# Substitutions in an antibody Fv modelled against a bacterial metal-binding protein

The binder covers three neighboring patches on a metal-binding protein from Alphaproteobacteria: an alanine-rich helix end with its adjoining loop, a helix lined with acidic side chains, and a polar stretch rich in arginine.

Target sequence: MADASAPVELLVCTTCRAGQPTDAEGPRPGTQLFDALGASDLPDNVTIKGVECFSNCDFGCSITVRGGDERWTYVYGNFTGADDAELVADGITKYAATADGLVPWRERSTHFRKNCIARIPPLEIPE

Starting antibody Fv: VH: EVQLQQSGAELVRPGALVKLSCKASGFTFSRSFIHWVKQRPEQGLELIGWILPGVGITIYDPKFQDKASITADTSSNTAYLQLSSLTSEDTAVYYCARYRYFTFSYWGQGTTLTVSS VL: DIKMTQSPSSMSASLGESVTITCKASRDIDDELSWYQQKPWKSPKTLIYYADSLQDGVPSRFSGSGSGQDYSLTISSLESDDTATYYCLQDYKSPRTFGSGTKLELK

Here is the predicted structure of the unmutated complex.
Amino acid sequence: MADASAPVELLVCTTCRAGQPTDAEGPRPGTQLFDALGASDLPDNVTIKGVECFSNCDFGCSITVRGGDERWTYVYGNFTGADDAELVADGITKYAATADGLVPWRERSTHFRKNCIARIPPLEIPE
Amino acid sequence: EVQLQQSGAELVRPGALVKLSCKASGFTFSRSFIHWVKQRPEQGLELIGWILPGVGITIYDPKFQDKASITADTSSNTAYLQLSSLTSEDTAVYYCARYRYFTFSYWGQGTTLTVSS
Amino acid sequence: DIKMTQSPSSMSASLGESVTITCKASRDIDDELSWYQQKPWKSPKTLIYYADSLQDGVPSRFSGSGSGQDYSLTISSLESDDTATYYCLQDYKSPRTFGSGTKLELK
């Protein structure tokens, strides 16, 4: 049986510009999203980590959520910065409550439903 | 029990500045998104912005960018809405609210602001 | 911004009747719509979320329906306690936007 208490990692691309010019001033949108999520009320089994993605993302900021050997891993994109923090915090809370990473479709926000870049099966691939 | 207790009614003159408060209890205030909402009878409900109190990150609707300033004091679990250069268009009831899981589930009781010469 | 067109702006109905209030979004909002009830001198209260899911503690005579751009709140067997203004809210895209409200009065 999958274990919903298994640790969850929320990976946030901190170098993302979300379409801003390379000479834009101020904190990057990816860093703004990371900081807001780190200061938000997330479940105790969730750890947020900043990661460097590659240079300028034409498709907005991305996150990855994963956890445990039995959860599906999801990569989502097209975030614009701190404005999306509430949306992501709610979605990650739903994800962290599952044992297999499969949030019921109706419980996913439209952003999560329409902006999934990748689904990666758990380490033990179901038949 | 989640509660949002707002400050009392205000009567102020045009051009003045006012600071409204919203004291929270029953949840972890510093890590929660606290929203402010304006309500006028003919214009309905309008979202002003929100704050994440522990770090002071704020997001404003562009219409309120130059009118409103949202702050918080985590030691008193209190969020604030400051409105500047008041005009008759600022006469409204102002709510603080908490959004979770697809709805505004918790609202303060509202603060009536009247701007009158 | 997504515009929420709510109709009617006001209505009167008798005890025991069934009424329907509508919201039309300026674009497809994929069921990300909630309904609120606001009684005089009170803050809003959630009735329905995700277009058709009833909030805990809300009587089953309230129901939501719709999809895409067109959504409805139906109140069956009206009671005097239902005198209120009703609002829809879309949460499909930031900024979240409310409908203009429907004031329901009992005859």

Binder residues carry H: for the heavy chain or L: for the light chain, and target residues have no prefix. Numbering runs sequentially along each chain rather than following an antibody scheme. Every structure and binding outcome here is a prediction, with no laboratory measurement behind it. Each mutant is made from, and compared with, the best design so far, called the working design.

(1) Q: L:D91, in CDR-L3, has no consistent contact with the target. What does L:D91N do?
A: It gives a predicted gain and enters the working design. L:N91 makes no consistent contact either, so the contacts do not explain the result. Removing a negative charge may help the binder face the acidic helix.

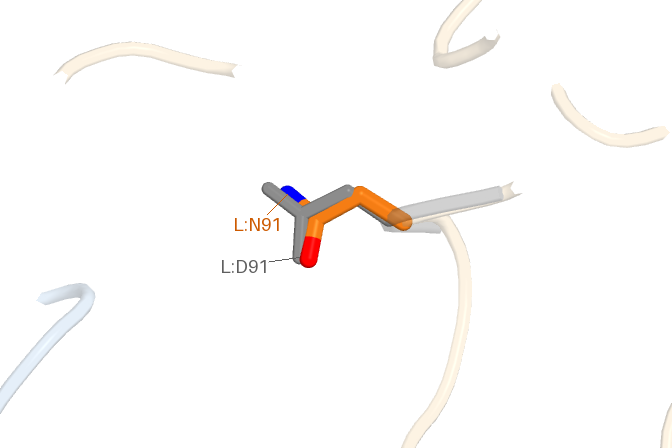
The site of L:D91N, with no target residue near enough to draw; close-ups show the old side chain in gray, the new one in orange and target residues in blue. Each close-up shows one of several predicted models, with close polar atoms joined by dashes; the text goes by what most predictions agree on, which may be fewer bonds.

(2) Q: H:S32, in CDR-H1, has no regular partner on the target. How does H:S32Y fare?
A: The mutant is predicted to bind much more weakly and is set aside. It cannot be placed reliably on the target, so its contacts are unknown. A large ring may be hard to accommodate where serine sits.

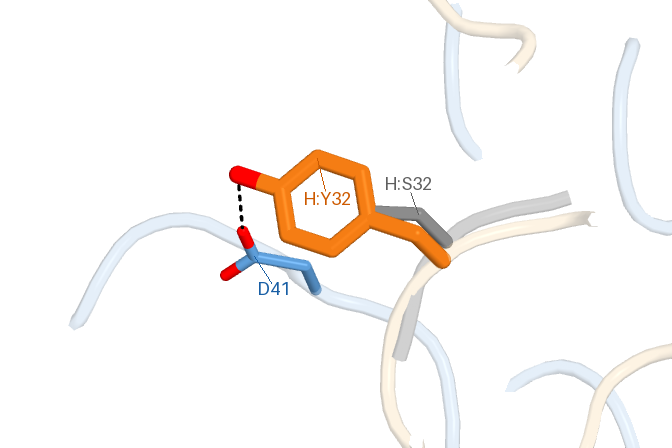
H:S32Y with target D41.

(3) Q: H:L52, in CDR-H2, rests against A36, A39 and S40. What follows from H:L52Y?
A: The calculation strongly disfavors it, and leucine stays. No dependable binding arrangement emerges. The small, largely nonpolar alanine patch probably suits an aliphatic side chain better than a rigid ring bearing a polar group.

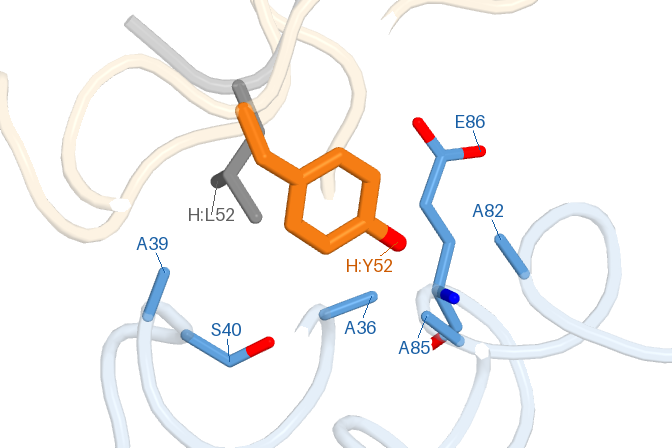
H:L52Y with target A36, A39, S40, A82, A85 and E86.

(4) Q: H:H35, in CDR-H1, hydrogen-bonds to E86. L:Y50, in CDR-L2, lies against R106 and R113 and hydrogen-bonds to the latter. What do H:H35Y and L:Y50V do together?
A: They bring a large predicted loss, and neither is kept. The binder's placement becomes uncertain. Tyrosine may crowd E86, while valine lacks the reach and hydroxyl that engage the arginines, but the two effects cannot be separated.

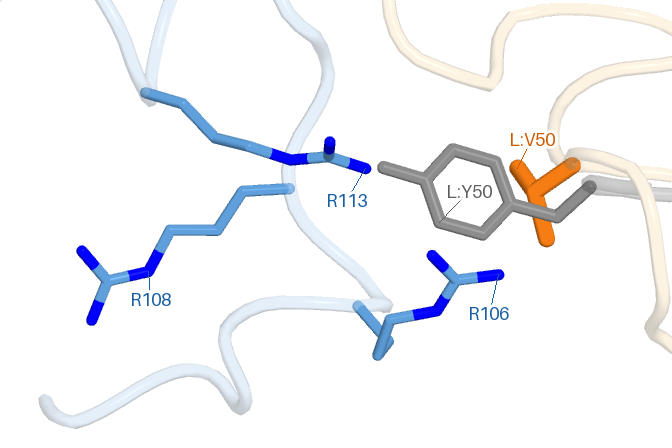
L:Y50V with target R106, R108 and R113.

(5) Q: H:Y101, in CDR-H3, contacts D90 and K94, and its backbone hydrogen-bonds to D90. What happens with H:Y101F?
A: This mutant is predicted to bind more tightly and becomes the working design. H:F101 keeps those interactions and also touches T93, as the tyrosine does in the starting model. The ring and backbone seem to do the work, and dropping the hydroxyl may lower the cost of shedding water.

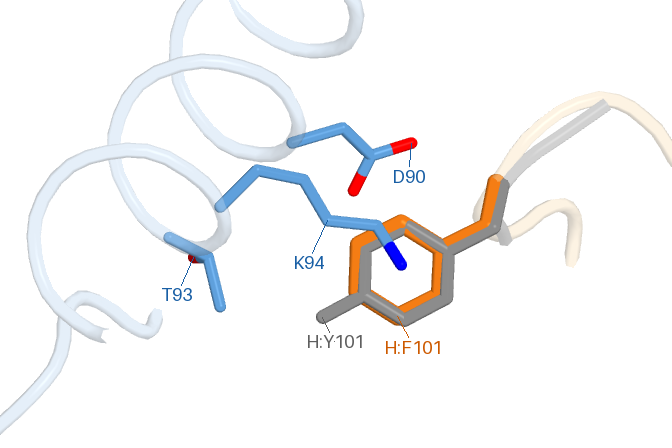
H:Y101F with target D90, T93 and K94.

(6) Q: H:F33, in CDR-H1, sits against S40, A85 and E86. L:Y50 contacts R106 and R113, with hydrogen bonds to T110, R113 and, through its backbone, R106. What comes of H:F33W with L:Y50R?
A: The pair is strongly disfavored by the calculation and is dropped. H:W33 only grazes A36, A82, A85 and E86, while L:R50 puts positive charge near K94 and R113. Hydrogen bonds from H:R31 to G38 and D41 and from H:H35 to E86 disappear, although H:W50 and L:S94 gain bonds to D83. Excess bulk, charge repulsion or both could be responsible.

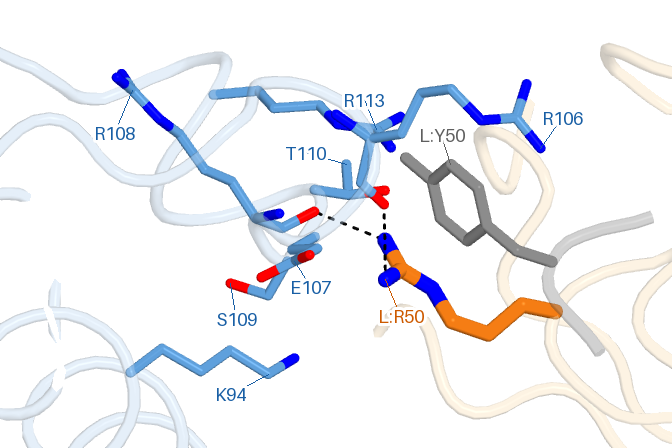
L:Y50R with target K94, R106 through T110, and R113.

(7) Q: H:V55, in CDR-H2, touches A39. L:E32, in CDR-L1, lies against T110 and hydrogen-bonds to its side chain and backbone. How does H:V55I with L:E32D compare?
A: The calculation favors it, and both substitutions are carried forward. H:I55 still meets A39, and L:D32 keeps the contact and side-chain bond with T110 but not the backbone bond. H:L52 loses touch with S40, and L:D30 loses its bond to T110. Fuller nonpolar coverage of A39 or a shorter, less flexible acid may help, but neither substitution can be credited alone.

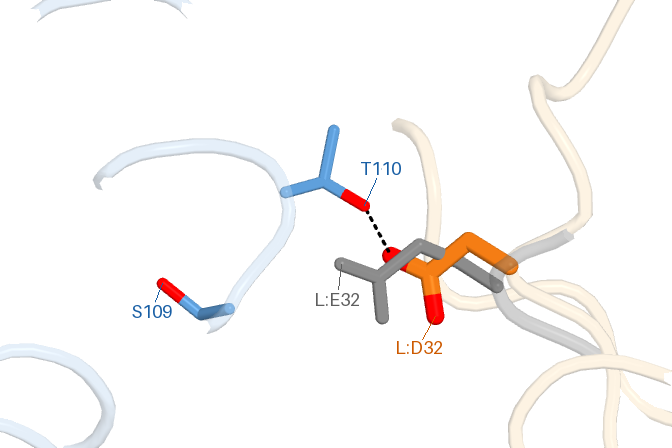
L:E32D with target S109 and T110.

(8) Q: H:I57, in CDR-H2, leans on A36. What is the effect of H:I57M?
A: Predicted binding is essentially unchanged, so isoleucine remains. Methionine reaches Q32 as well as A36. Among other shifts, H:W50 gains a hydrogen bond to D83 while L:Y50 loses one to T110. The position appears to accept either nonpolar side chain, with no net benefit from the extra reach.

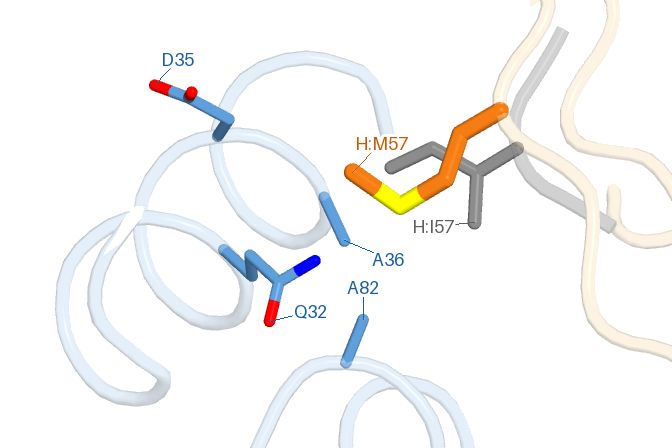
H:I57M with target Q32, D35, A36 and A82.

(9) Q: H:L52 now covers A36 and A39. What does H:L52H do?
A: Much weaker binding is predicted, and the working design keeps leucine. Histidine touches A39 and hydrogen-bonds to S40 and the backbone of A36 and A39, while H:I55 replaces H:I57 against A36. The new bonds may not repay the cost of burying a polar ring. As with tyrosine, the result suggests an aliphatic preference here.

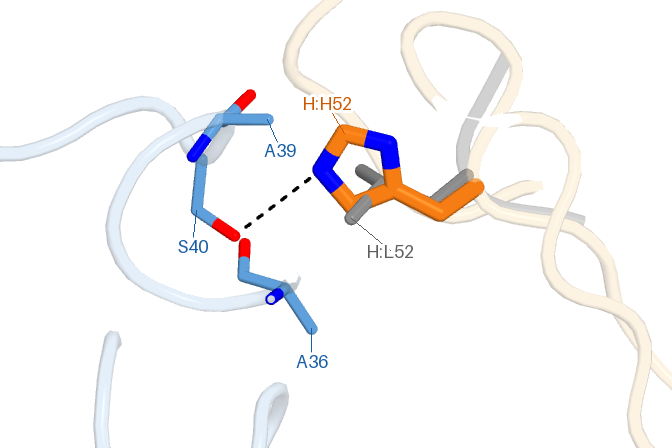
H:L52H with target A36, A39 and S40.

(10) Q: H:G54, in CDR-H2, makes no lasting target contact. How does H:G54A fare?
A: The calculation finds little difference, and glycine is retained. Alanine just brushes A39, L:Y50 regains contact with R106, and H:I57 leaves A36. The added methyl group probably buries too little surface to matter.

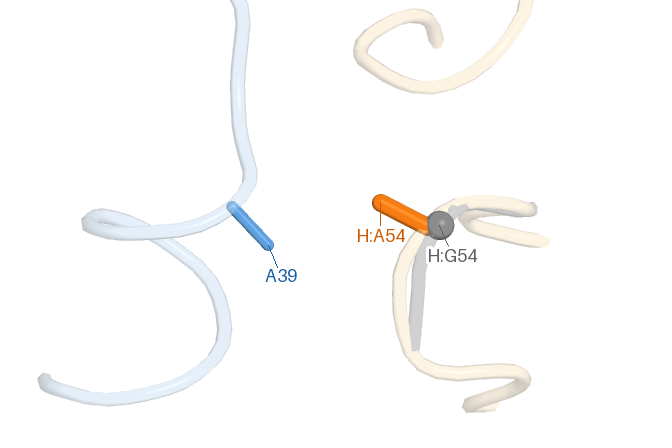
H:G54A with target A39.

(11) Q: H:S32 still lacks a regular target partner. What does H:S32Y do in the present working design?
A: It produces a large predicted loss and is not adopted. This time the tyrosine lies against D41 and hydrogen-bonds to it, H:R100 gains a salt bridge to D41, and H:L52 and H:I55 reach S40 and D35, respectively. These added contacts do not explain the loss. The ring may strain the binder's own loops, which would also fit mutant 2.

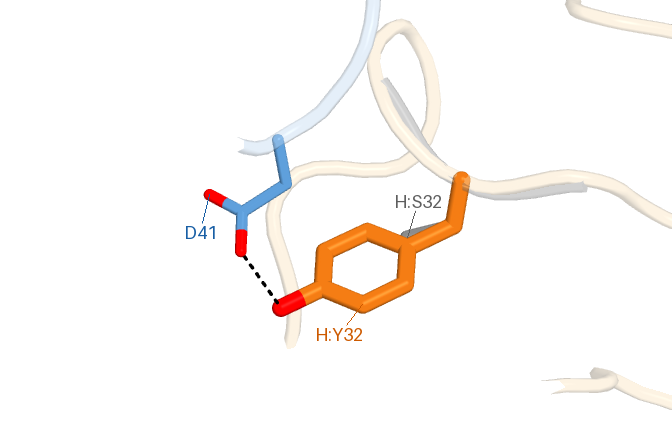
H:S32Y beside target D41.

(12) Q: With H:S32 making no consistent contact and H:I57 touching A36, what results from combining H:S32Y and H:I57M?
A: The mutant is predicted to bind more weakly, leaving the working design as it is. H:Y32 again bonds to D41, and H:M57 meets Q32 and A36. Contacts appear at D35, A82 and D83, but H:F102 leaves E107 and R108, and L:D32 loses its bond to T110. Given the single substitutions in mutants 8 and 11, tyrosine is the likelier cause.

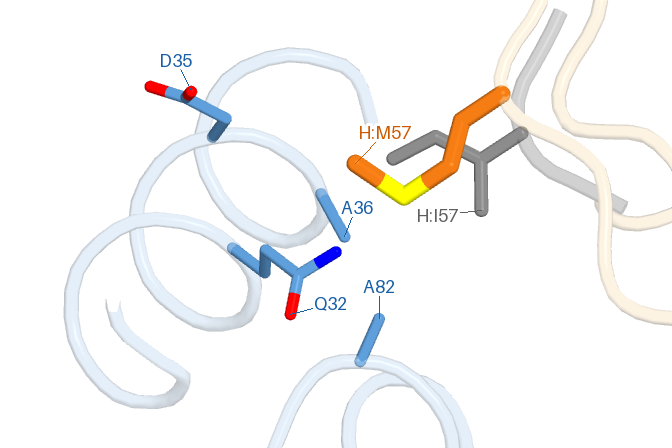
H:I57M in the double mutant, with target Q32, D35, A36 and A82.

(13) Q: L:D32 touches T110 and hydrogen-bonds to it. What happens with L:D32L?
A: The predicted loss is large, so aspartate stays. The model settles on no trustworthy arrangement of the complex. Leucine has a similar branched shape, but its side chain cannot accept a hydrogen bond and has no charge to complement this basic region, which may account for the result.

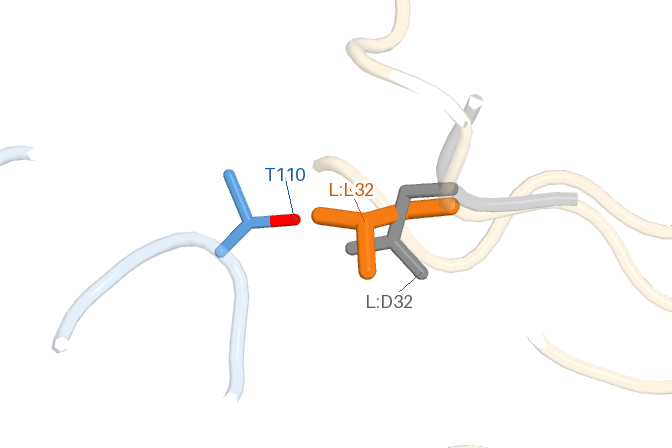
L:D32L overlaid on the working design's pose, with target T110.

(14) Q: H:H35 forms a hydrogen bond with E86. What follows from H:H35P?
A: It is heavily disfavored by the calculation and is discarded. No reliable placement is found. Proline cannot supply the bond to E86 and may also distort the strand supporting CDR-H1, so the loss need not reflect that bond alone.

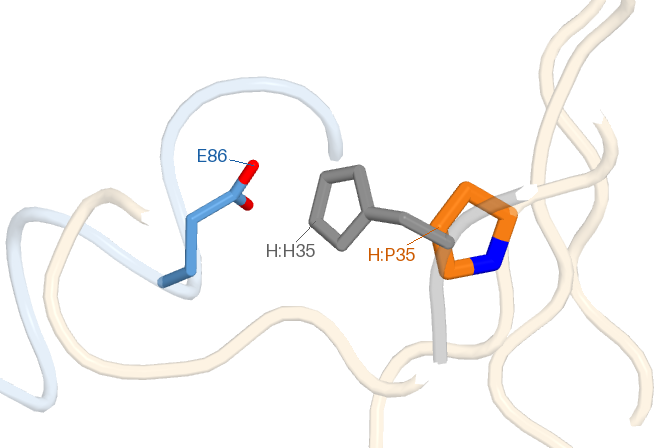
H:H35P with target E86.

(15) Q: L:D32 sits against its hydrogen-bond partner T110. How does L:D32T compare?
A: Weaker binding is predicted, though the drop is smaller than with leucine, and aspartate is kept. Threonine scarcely reaches T110, and L:Y50 loses its own bond to T110 while gaining contact with R106. Polarity alone seems insufficient: glutamate and aspartate both make the bond, suggesting that a carboxylate's reach and charge matter.

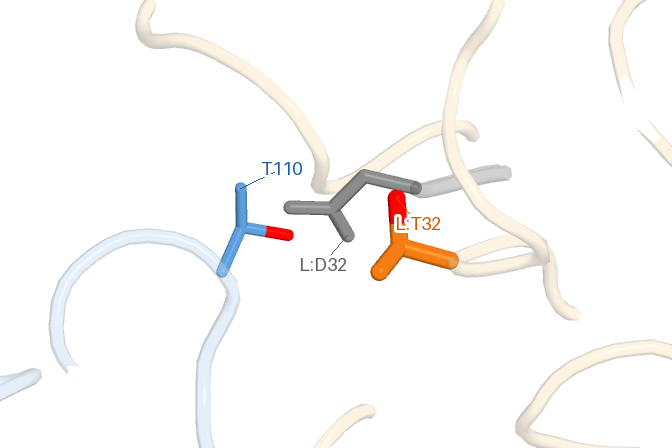
L:D32T with target T110.

(16) Q: The ring of H:F33 spans S40, A85 and E86. What is the effect of H:F33A?
A: The mutant is predicted to bind far more weakly and is not taken up. The binder adopts a different pose, with H:A33 only skimming I117 and A118. Phenylalanine probably helps seat it between the alanine patch and the acidic helix, a space that a methyl group cannot fill.

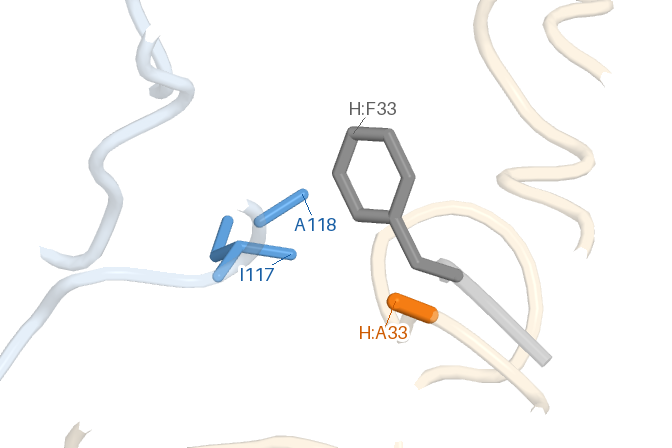
H:F33A with target I117 and A118, with the working design overlaid on the mutant's pose.

The best design overall is mutant 7, which carries H:V55I, H:Y101F, L:E32D and L:D91N. It shows a large predicted gain over the start, and its interface is modelled with confidence.

Final sequence: VH: EVQLQQSGAELVRPGALVKLSCKASGFTFSRSFIHWVKQRPEQGLELIGWILPGIGITIYDPKFQDKASITADTSSNTAYLQLSSLTSEDTAVYYCARYRFFTFSYWGQGTTLTVSS VL: DIKMTQSPSSMSASLGESVTITCKASRDIDDDLSWYQQKPWKSPKTLIYYADSLQDGVPSRFSGSGSGQDYSLTISSLESDDTATYYCLQNYKSPRTFGSGTKLELK

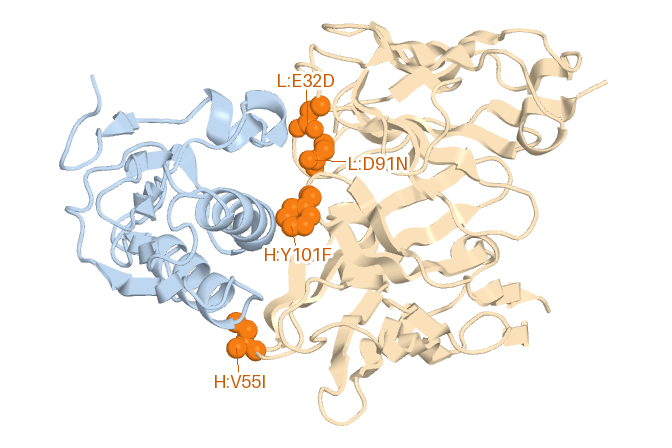
The whole final complex, with the target in pale blue, the binder in pale orange and side chains that differ from the start as orange spheres.

Over A36 and A39, the predictions favor aliphatic side chains: leucine at H:52, isoleucine at H:55 (tested only together with L:E32D), and isoleucine or methionine at H:57. Nearby, H:R31 hydrogen-bonds to the backbone of G38, S40 and D41, and a phenylalanine at H:33 bridges to the acidic helix.

Along that helix, the favored design offers hydrogen-bond donors and positive charges, with H:H35 and L:R96 meeting E86 and H:R100 meeting D90. Phenylalanine is preferred to tyrosine at H:101, against D90, T93 and K94, and neutral asparagine to aspartate at L:91, even without direct contact. On the arginine-rich stretch, H:F102 covers E107 through S109, L:D30 pairs with K114, and T110 is held by a carboxylate at L:32 and a tyrosine at L:50.

The predictions argue against polar rings at H:52, tyrosine at H:32, alanine at H:33, proline at H:35, and leucine or threonine at L:32. Larger rings at H:33 or H:35 and valine or arginine at L:50 are also suspect, though they appear only in paired substitutions. Added hydrogen bonds alone do not ensure a predicted gain here, and the favored changes are small ones that preserve side-chain shape or chemistry.